The surface that this antibody Fv covered on TsaE, a tRNA threonylcarbamoyladenosine biosynthesis protein, was made of neighboring helices and the loops beside them. It mixed polar and charged side chains with nonpolar ones and exposed backbone.

Target sequence: MTSLNFTLKNIHQAAQFVLKHAQSNILCFHGQMGAGKTTLIKAIIAQLTGDGAQANSPTFGLVNEYTNENGETLAYHFDLYRIEDEAEALDMGIEEYLYGDKTVFLEWPEKISGLLPDASHYQIDIIDQNERKIGLK

Starting Fv: VH: QVKLVQSGAEVKKPGASVKVSCKASGYIFIFFDTAWVRQAPGQGLEWIGEIDLILDEINYAQKFQGRATMTADTSTSTVYMELSSLRSEDTAVYYCARNNLLEKALDVWGQGTTVTVSS VL: DIQMTQSPSSLSASVGDRVTITCQASQDIGKLLNWYQQKPGKAPKLLIYYARNLQSGVPSRFSGSGSGTDYTFTISSLQPEDIATYYCQQSISLPYTFGGGTKVEIK

The two are predicted to dock like this:
């Protein structure tokens, strides 16, 4: 299976698809603005924690750290839309996260294509108002 | 706490079938895959297959295809593995394990079920 | 199927020694390699995932490294409670496969 159609009602299937096909702790999400990248990432995190994850933003709102109910770091979520170049990403210390031992969710990974190690890449396409398609990229 | 509890030891004759159960607790059952791994006496670990309840996918190692059958009962959070046409070389400890898909690893294991096949 | 060749099959070392176990995959597995510890009479226990990431609660004397086809598991200072058999396992493709195991004993 290389792609899956989904809606908000069954978004957990898309979350499972992503996790099942992951071949790296770095998970990159491609798609146009409004495709549902952030919504899917939040659904994946909620599935892993049973809605117990707590977000905080230690670096000026550029990264969200999610912790489990025990306060242990589960994952980091970067939305790179507003980054202008790779130097800005380096200044925020992104390599510490990319080479760290925690899961990293990246939106707009093309902003740092020169800095990415091996990662799993996904494409989200808009089918209609309610339906999306997640696929391997 | 996250826990997998398996059914008790079984003694079977060649040609029979065995069905082992694995009851999950302490986590949302359908969000994780359940794998089965066996270990013959004095031998290493052998993956049998796994079941994904969200995607409705069941995968078996080729050598078990046609003999192993995995099912689940979501109302009791229990996975079953049935192995048919038993042979003496099927004598082993059978483990269920939770596949943590974020880690891509078997992060919680049941206690094991000893299956002995003898004439 | 991906074959996992683990070396050595057994070893004996003193408390405090550095212990090294190797695992070679028959093809590139992209660091999707796990290490398990199995003590006599017990189920296996996950120690390391993604080649080098320690599972929660695992002592820092355990470590992993490697890439491509060649992977290494190290115990920096062997302790009496580390007597066990250690297994590597690839998780890049089905069927998931294990190395043959390394039995670690104390002299």
């Amino acid at each position: 299976m290389t792609s899956l159609n989904f809606t908000l009602k069954n978004i957990h299937q898309a979350a499972q698809f992503v996790l099942k096909h992951a071949q790296s702790n770095i998970l990159c999400f491609h798609g146009q603005m409004g495709a549902g990248k952030t919504t899917l990432i939040k659904a994946i995190i909620a599935q892993l924690t049973g809605d117990g994850a707590q977000a905080n933003s230690p670096t000026f709102g550029l990264v969200n750290e999610y912790t489990n109910e025990n306060g242990e770091t589960l994952a980091y979520h970067f939305d790179l839309y507003r980054i202008e170049d790779e130097a800005e990403a380096l200044d925020m210390g992104i390599e510490e996260y990319l080479y760290g031992d925690k899961t990293v969710f990246l939106e707009w990974p093309e902003k740092i294509s020169g800095l990415l190690p091996d990662a799993s890449h996904y494409q989200i396409d808009i089918i209609d108002q309610n339906e999306r398609k997640i696929g391997l990229k | 706490q996250v826990k997998l509890v398996q059914s008790g030891a079984e003694v079977k004759k060649p040609g029979a079938s065995v069905k082992v159960s694995c009851k999950a607790s302490g986590y949302i059952f359908i969000f994780f895959d359940t794998a089965w791994v066996r270990q013959a006496p004095g031998q290493g670990l052998e993956w049998i297959g796994e079941i994904d309840l969200i995607l409705d996918e069941i995968n078996y190692a080729q050598k078990f295809q046609g003999r192993a059958t995995m099912t689940a009962d979501t109302s009791t959070s229990t996975v079953y593995m049935e192995l048919s046409s038993l042979r003496s070389e099927d004598t082993a400890v059978y483990y269920c394990a939770r596949n943590n898909l974020l880690e891509k690893a078997l992060d919680v294991w049941g206690q094991g079920t000893t299956v002995t096949v003898s004439s | 199927d991906i074959q996992m060749t683990q070396s050595p099959s057994s070893l004996s070392a003193s408390v405090g020694d550095r212990v090294t176990i190797t695992c070679q995959a028959s093809q590139d597995i992209g660091k999707l390699l796990n290490w398990y510890q199995q003590k006599p009479g017990k189920a296996p226990k996950l120690l390391i995932y993604y080649a080098r990431n320690l599972q929660s609660g695992v002592p820092s004397r355990f470590s992993g490294s490697g890439s491509g086809t060649d992977y290494t598991f190290t115990i920096s200072s062997l302790q009496p409670e580390d007597i066990a058999t250690y297994y590597c396992q690839q998780s890049i493709s089905l069927p998931y496969t294990f190395g043959g195991g390394t039995k670690v004993e104390i002299k």

Residues are numbered sequentially along each chain, not by an antibody convention. All structures and outcomes were computed, and none was tested by experiment.

At the start, heavy D33, E50 and D52 formed salt bridges with target K20, while heavy L101 and L102 lay against target L19. The light chain covered the target loops around S24 and D101. Each round edited the parent sequence, meaning the best design so far.

## Round 1: light K31I

Light K31I, in CDR-L1, came out ahead in the prediction. The lysine had made no lasting contact, and the isoleucine only grazed target Q23, S24 and N25. A compact nonpolar side chain may have suited this loop better than a flexible charged one, though such faint contact explains little. The edit was carried forward.

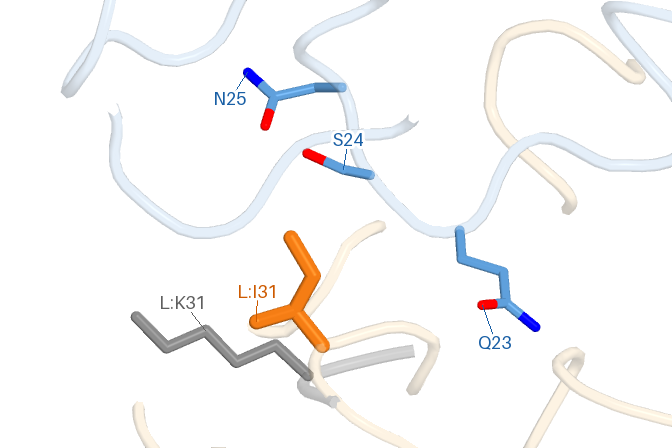
Light K31I, with the old side chain in gray, the new one in orange, and target Q23, S24 and N25 in blue. Only one of the repeated predictions is pictured each time, with dashes for its possible hydrogen bonds; the description keeps to bonds found in a majority of the models.

## Round 2: heavy F31Y

Heavy F31Y, in CDR-H1, finished level with the parent sequence and was not kept. Phenylalanine had rested against target H12 and Q47. Tyrosine retained only Q47, and its added hydroxyl found no hydrogen bond to the target.

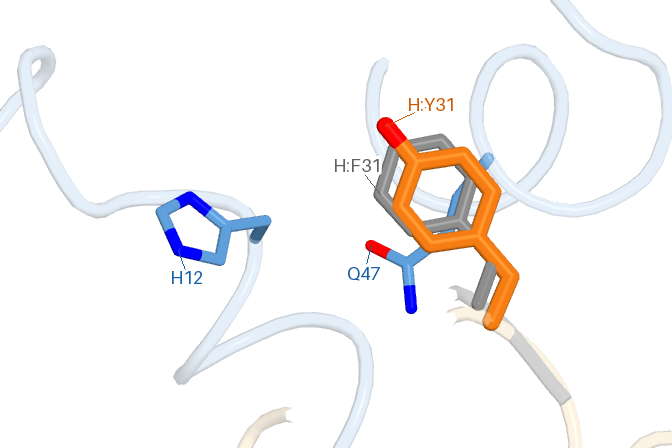
Heavy F31Y beside target H12 and Q47.

## Round 3: heavy F31T

With heavy F31T, the prediction was again about even. Threonine gave up target H12 but stayed against Q47 and hydrogen-bonded to its backbone, while heavy I54 also reached Q47. These gains may have offset the loss of the ring. Heavy F31 remained.

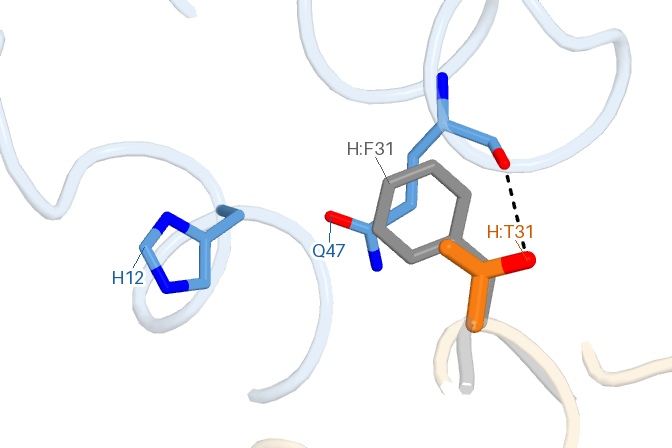
Heavy F31T with target H12 and Q47.

## Round 4: heavy L102V

The CDR-H3 edit heavy L102V came out behind and was dropped. Leucine had touched target L19, L48 and T103, but valine, one carbon shorter, missed the strand residue T103. Heavy F31 also lost target H12, and light S56 lost a hydrogen bond to target E72. The patch probably needed leucine's reach to be filled.

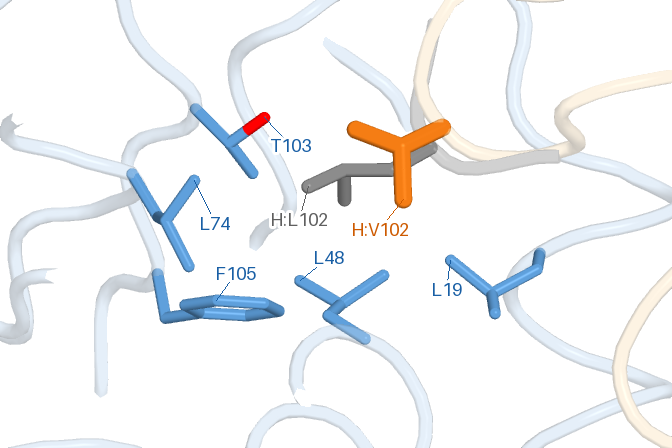
Heavy L102V among target L19, L48, L74, T103 and F105.

## Round 5: heavy I54P

Heavy I54P, in CDR-H2, fell behind in the prediction. Isoleucine had spanned target Q13 and Q16, about a helical turn apart, whereas proline met only Q16. Its ring offers less reach and restricts the backbone, either of which may have outweighed a new hydrogen bond from the heavy F31 backbone to target Q47. The parent sequence stood.

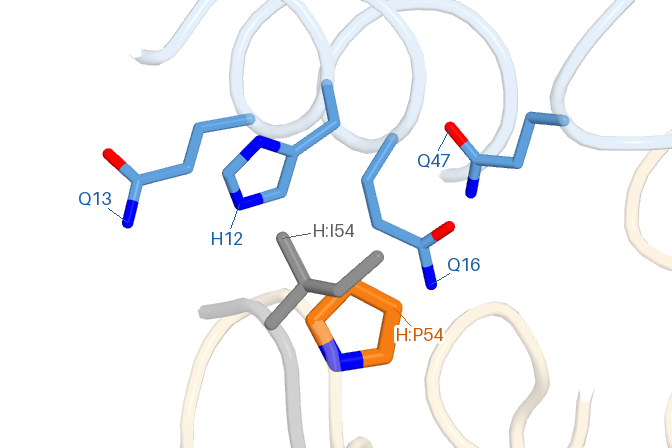
Heavy I54P near target H12, Q13, Q16 and Q47.

## Round 6: light Y50D

In CDR-L2, light Y50D put the design behind and was discarded. Tyrosine had lain along target S24 and N25 and hydrogen-bonded to the S24 backbone. Aspartate held no stable contact, and the bond between light S56 and target E72 disappeared. A short carboxylate presumably could replace neither the broad ring nor the hydroxyl at its tip.

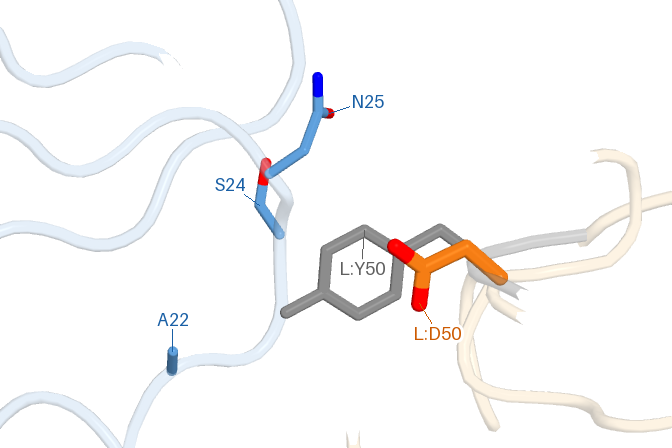
Light Y50D beside target A22, S24 and N25.

## Round 7: heavy L101R

Heavy L101R, in CDR-H3, came out far behind. Like leucine, arginine touched target Q16, L19 and K20, but it placed a positive charge close to that lysine. Heavy D33 and E50 lost their salt bridges to K20, although heavy E57 gained one, and heavy F31 left target H12. Repulsion and a disturbed charge network were the likely costs. The edit was rejected.

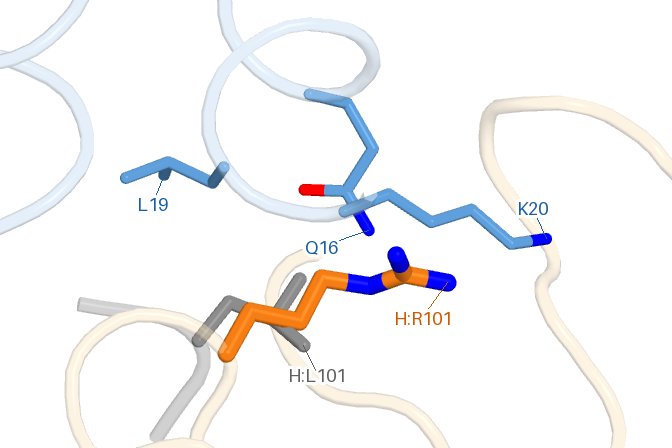
Heavy L101R with target Q16, L19 and K20.

## Round 8: heavy I54L

Heavy I54L left the prediction essentially unchanged. Leucine kept target Q16, added H12, and exchanged close packing with Q13 for a hydrogen bond from its own backbone. The isomers seemed to cover this helix about equally well, and isoleucine stayed.

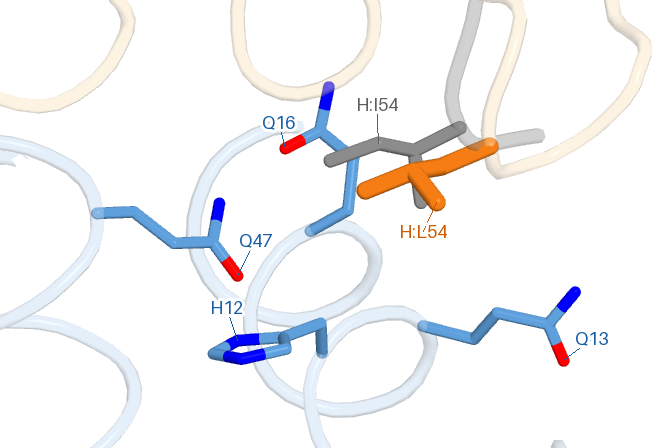
Heavy I54L near target H12, Q13, Q16 and Q47.

## Round 9: heavy L55F

Heavy L55F, in CDR-H2, moved the design ahead. Phenylalanine preserved leucine's contacts with target Q13 and Q16 and extended to F17. Pairing the aromatic rings plausibly buried more nonpolar surface, enough to outweigh the packing lost between heavy D52 and target Q16 and between light I92 and target Q23. The edit joined the parent sequence.

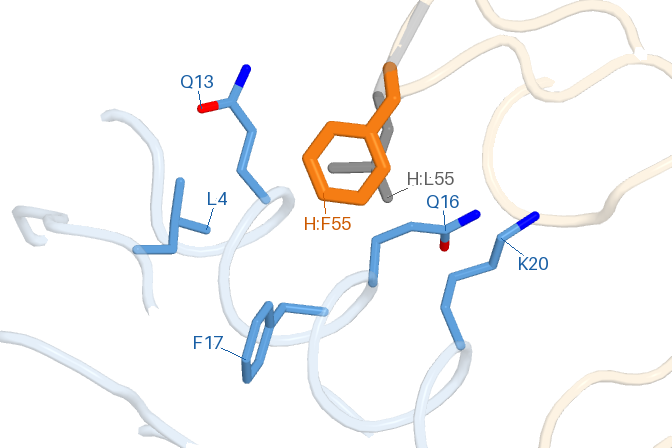
Heavy L55F among target L4, Q13, Q16, F17 and K20.

## Round 10: heavy I54V/L101M

Together, heavy I54V/L101M came out ahead in the prediction, and both edits were carried forward. Valine kept target Q13 and Q16 but lost H12, which isoleucine had touched in this parent sequence. Methionine kept target L19 and K20 and added L48. Elsewhere, the light L54 backbone gained a hydrogen bond to target D101, while light S56 lost its bond to target E72.

Methionine's flexible, uncharged chain may have bridged the helices without upsetting the salt bridges. Neither edit was tried alone, however, so the gain belongs to the pair.

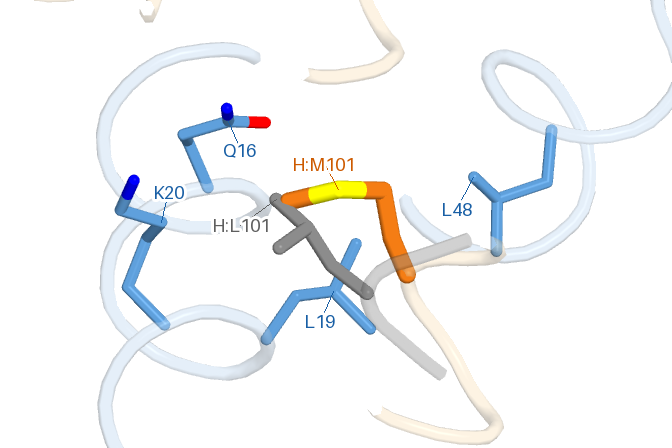
Heavy L101M with target Q16, L19, K20 and L48.

## Round 11: light Y49F

The framework edit light Y49F came out level and was not adopted. Removing the hydroxyl abolished a hydrogen bond to the backbone of target D101, leaving only a glancing contact. That bond apparently added little, as can happen when water is an equally good partner.

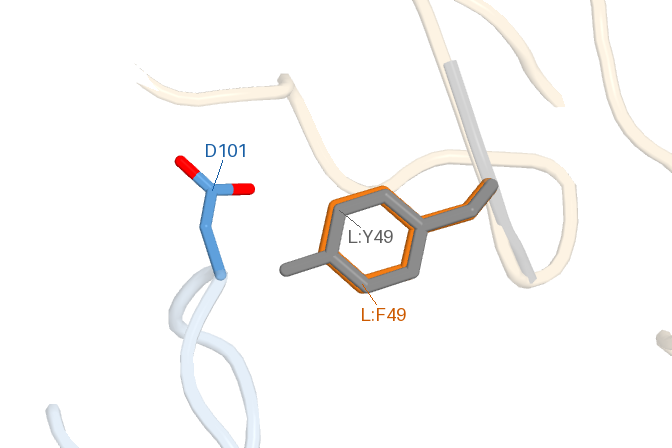
Light Y49F beside target D101.

## Round 12: heavy F32Y

Heavy F32Y, in CDR-H1, made no clear difference to the prediction. Either ring lay against target L48, and tyrosine added a hydrogen bond to its backbone. Heavy M101 meanwhile lost contact with target K20, perhaps canceling any benefit. Phenylalanine was retained.

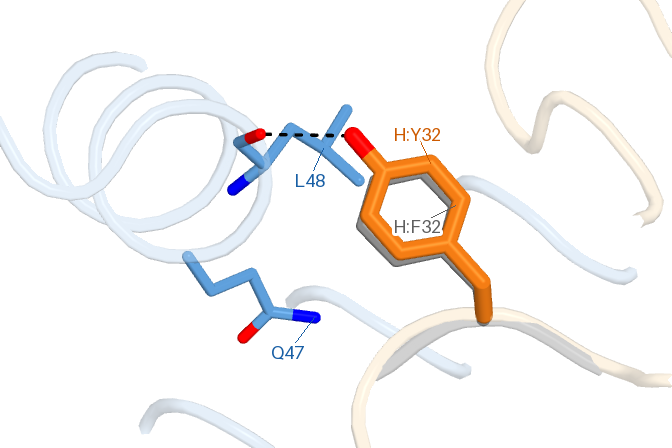
Heavy F32Y near target Q47 and L48.

## Round 13: light Y50V

Light Y50V left the design far behind and was set aside. Tyrosine had covered target Q23, S24 and N25 and bonded to the S24 backbone, but valine sustained none of this. Light I31 also lost target S24, light Y49 its bond to target D101, and heavy M101 its contact with target L48, although light S56 regained target E72. Such widespread losses suggested that the tyrosine helped seat the whole Fv.

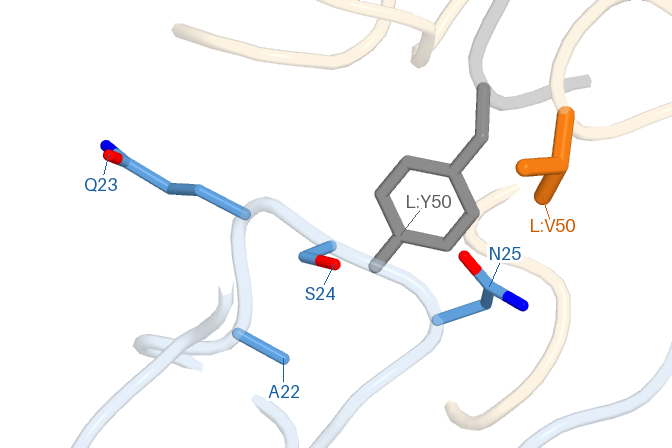
Light Y50V with target A22, Q23, S24 and N25.

## Round 14: light L32Q/Y50M

The prediction placed light L32Q/Y50M far behind, and neither edit was kept. In CDR-L1, glutamine preserved leucine's contact with target Q23 and added a hydrogen bond to the A22 backbone. Methionine still touched target S24 and N25 but lacked tyrosine's Q23 contact and backbone hydrogen bond. Light R52 lost its packing against target Y99 and light L54 its bond to target D101, while light S56 regained target E72. Losing the tyrosine was a plausible cause, given rounds 6 and 13, but the glutamine's share could not be separated.

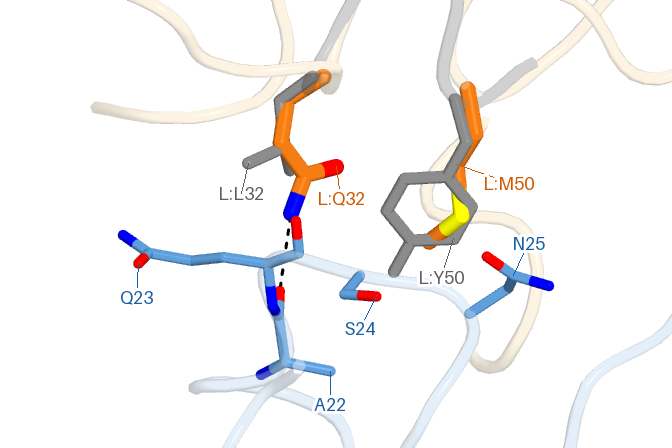
Light L32Q/Y50M beside target A22, Q23, S24 and N25.

## Round 15: heavy F55L/M101I

Heavy F55L/M101I came out far behind the parent sequence, which stayed in place. Leucine no longer reached target F17, and isoleucine touched target Q16 and L19 instead of L19, K20 and L48. Heavy D52 and V54 gained contacts on the helix, but the light chain lost some packing at target Q23, S24 and Y99. Both the missing ring and isoleucine's shorter, branched shape may have contributed.

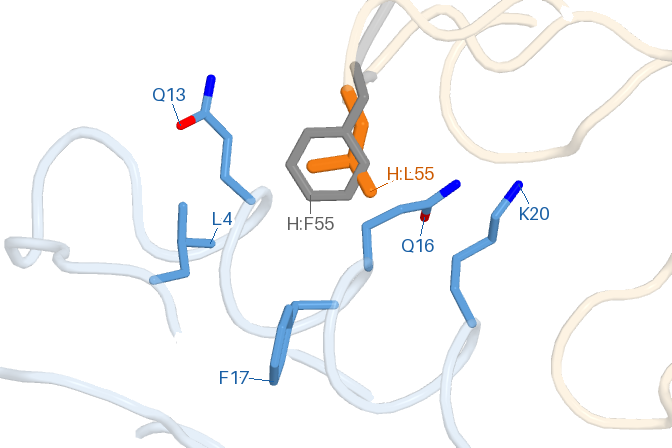
Heavy F55L among target L4, Q13, Q16, F17 and K20.

## Round 16: heavy F31Y

Heavy F31Y, tried on the updated parent sequence, again finished level and was not kept. This time tyrosine matched phenylalanine's contacts with both target H12 and Q47, so the hydroxyl appeared tolerated but unnecessary.

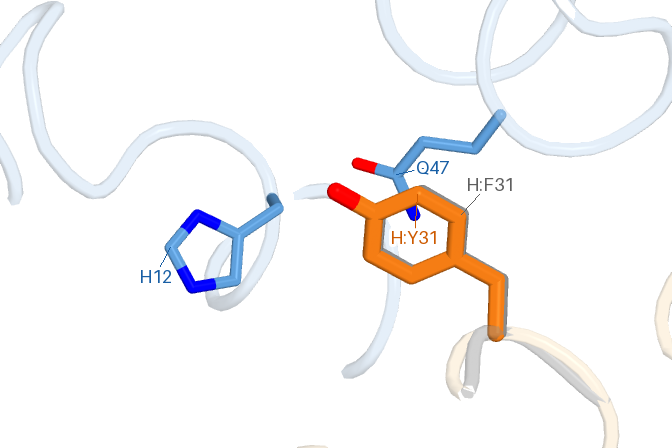
Heavy F31Y next to target H12 and Q47.

## Round 17: heavy F55L/light N53R

Heavy F55L/light N53R fell behind in the prediction, and both edits were dropped. In CDR-L2, arginine kept asparagine's contact with target D101, lay against N25, and hydrogen-bonded to N25 and the G100 backbone. Heavy F31, D52 and V54 also gained contacts. Against this, leucine again lost target F17, and light R52 lost its packing with target Y99 and its own bond to G100. Round 9 pointed to the missing phenylalanine as a likely cost, while the arginine's separate effect remained unknown.

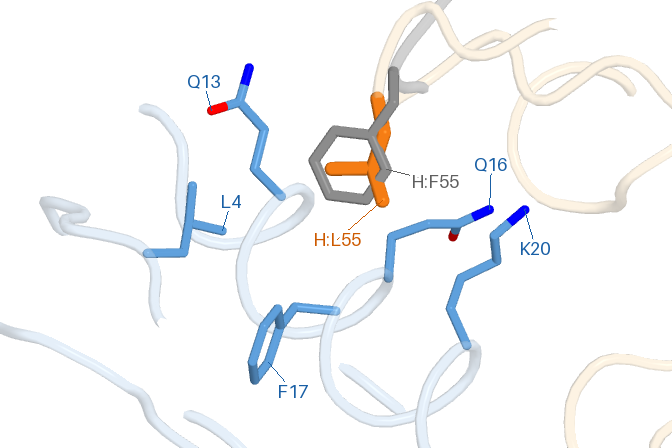
Heavy F55L with target L4, Q13, Q16, F17 and K20.

## The resulting design

The best design was the parent sequence established in round 10, carrying light K31I and heavy I54V/L55F/L101M. It came out far ahead of the starting Fv, and its interface was predicted with confidence.

Final Fv: VH: QVKLVQSGAEVKKPGASVKVSCKASGYIFIFFDTAWVRQAPGQGLEWIGEIDLVFDEINYAQKFQGRATMTADTSTSTVYMELSSLRSEDTAVYYCARNNMLEKALDVWGQGTTVTVSS VL: DIQMTQSPSSLSASVGDRVTITCQASQDIGILLNWYQQKPGKAPKLLIYYARNLQSGVPSRFSGSGSGTDYTFTISSLQPEDIATYYCQQSISLPYTFGGGTKVEIK

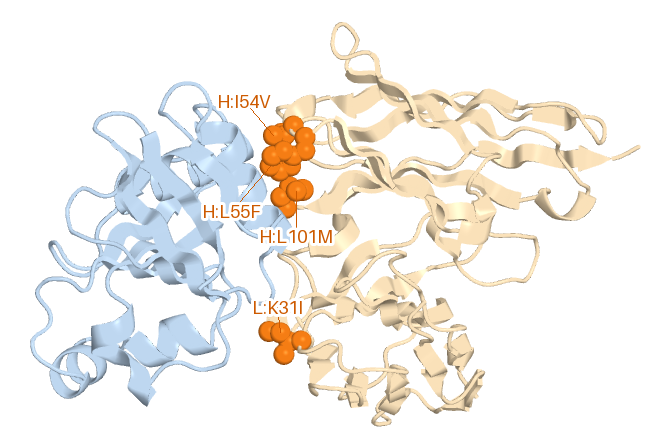
The whole final complex, with the target in pale blue, the binder in pale orange, and side chains that differ from the start as orange spheres.

On the target helices, the predictions favored nonpolar side chains with enough reach: phenylalanine at heavy 55 for target F17, and leucine at heavy 102 for target L19, L48 and T103. Methionine at heavy 101, extending to target L48, was favored together with valine at heavy 54. Acidic heavy D33, E50 and D52 surrounded target K20, and heavy K104 bonded to the nearby backbone, although these positions were never edited.

On the target loops, the predictions favored tyrosine at light 50, with its broad ring and its hydrogen bond to the target S24 backbone, and isoleucine over lysine at light 31. Heavy 31 accepted phenylalanine, tyrosine or threonine, and heavy 32 and light 49 accepted either aromatic residue, so an extra hydrogen bond alone was no assurance of improvement. The changes to avoid, by these predictions, were a positive charge at heavy 101 beside target K20, proline at heavy 54, smaller side chains at heavy 55 or 102, and nonaromatic replacements for light Y50.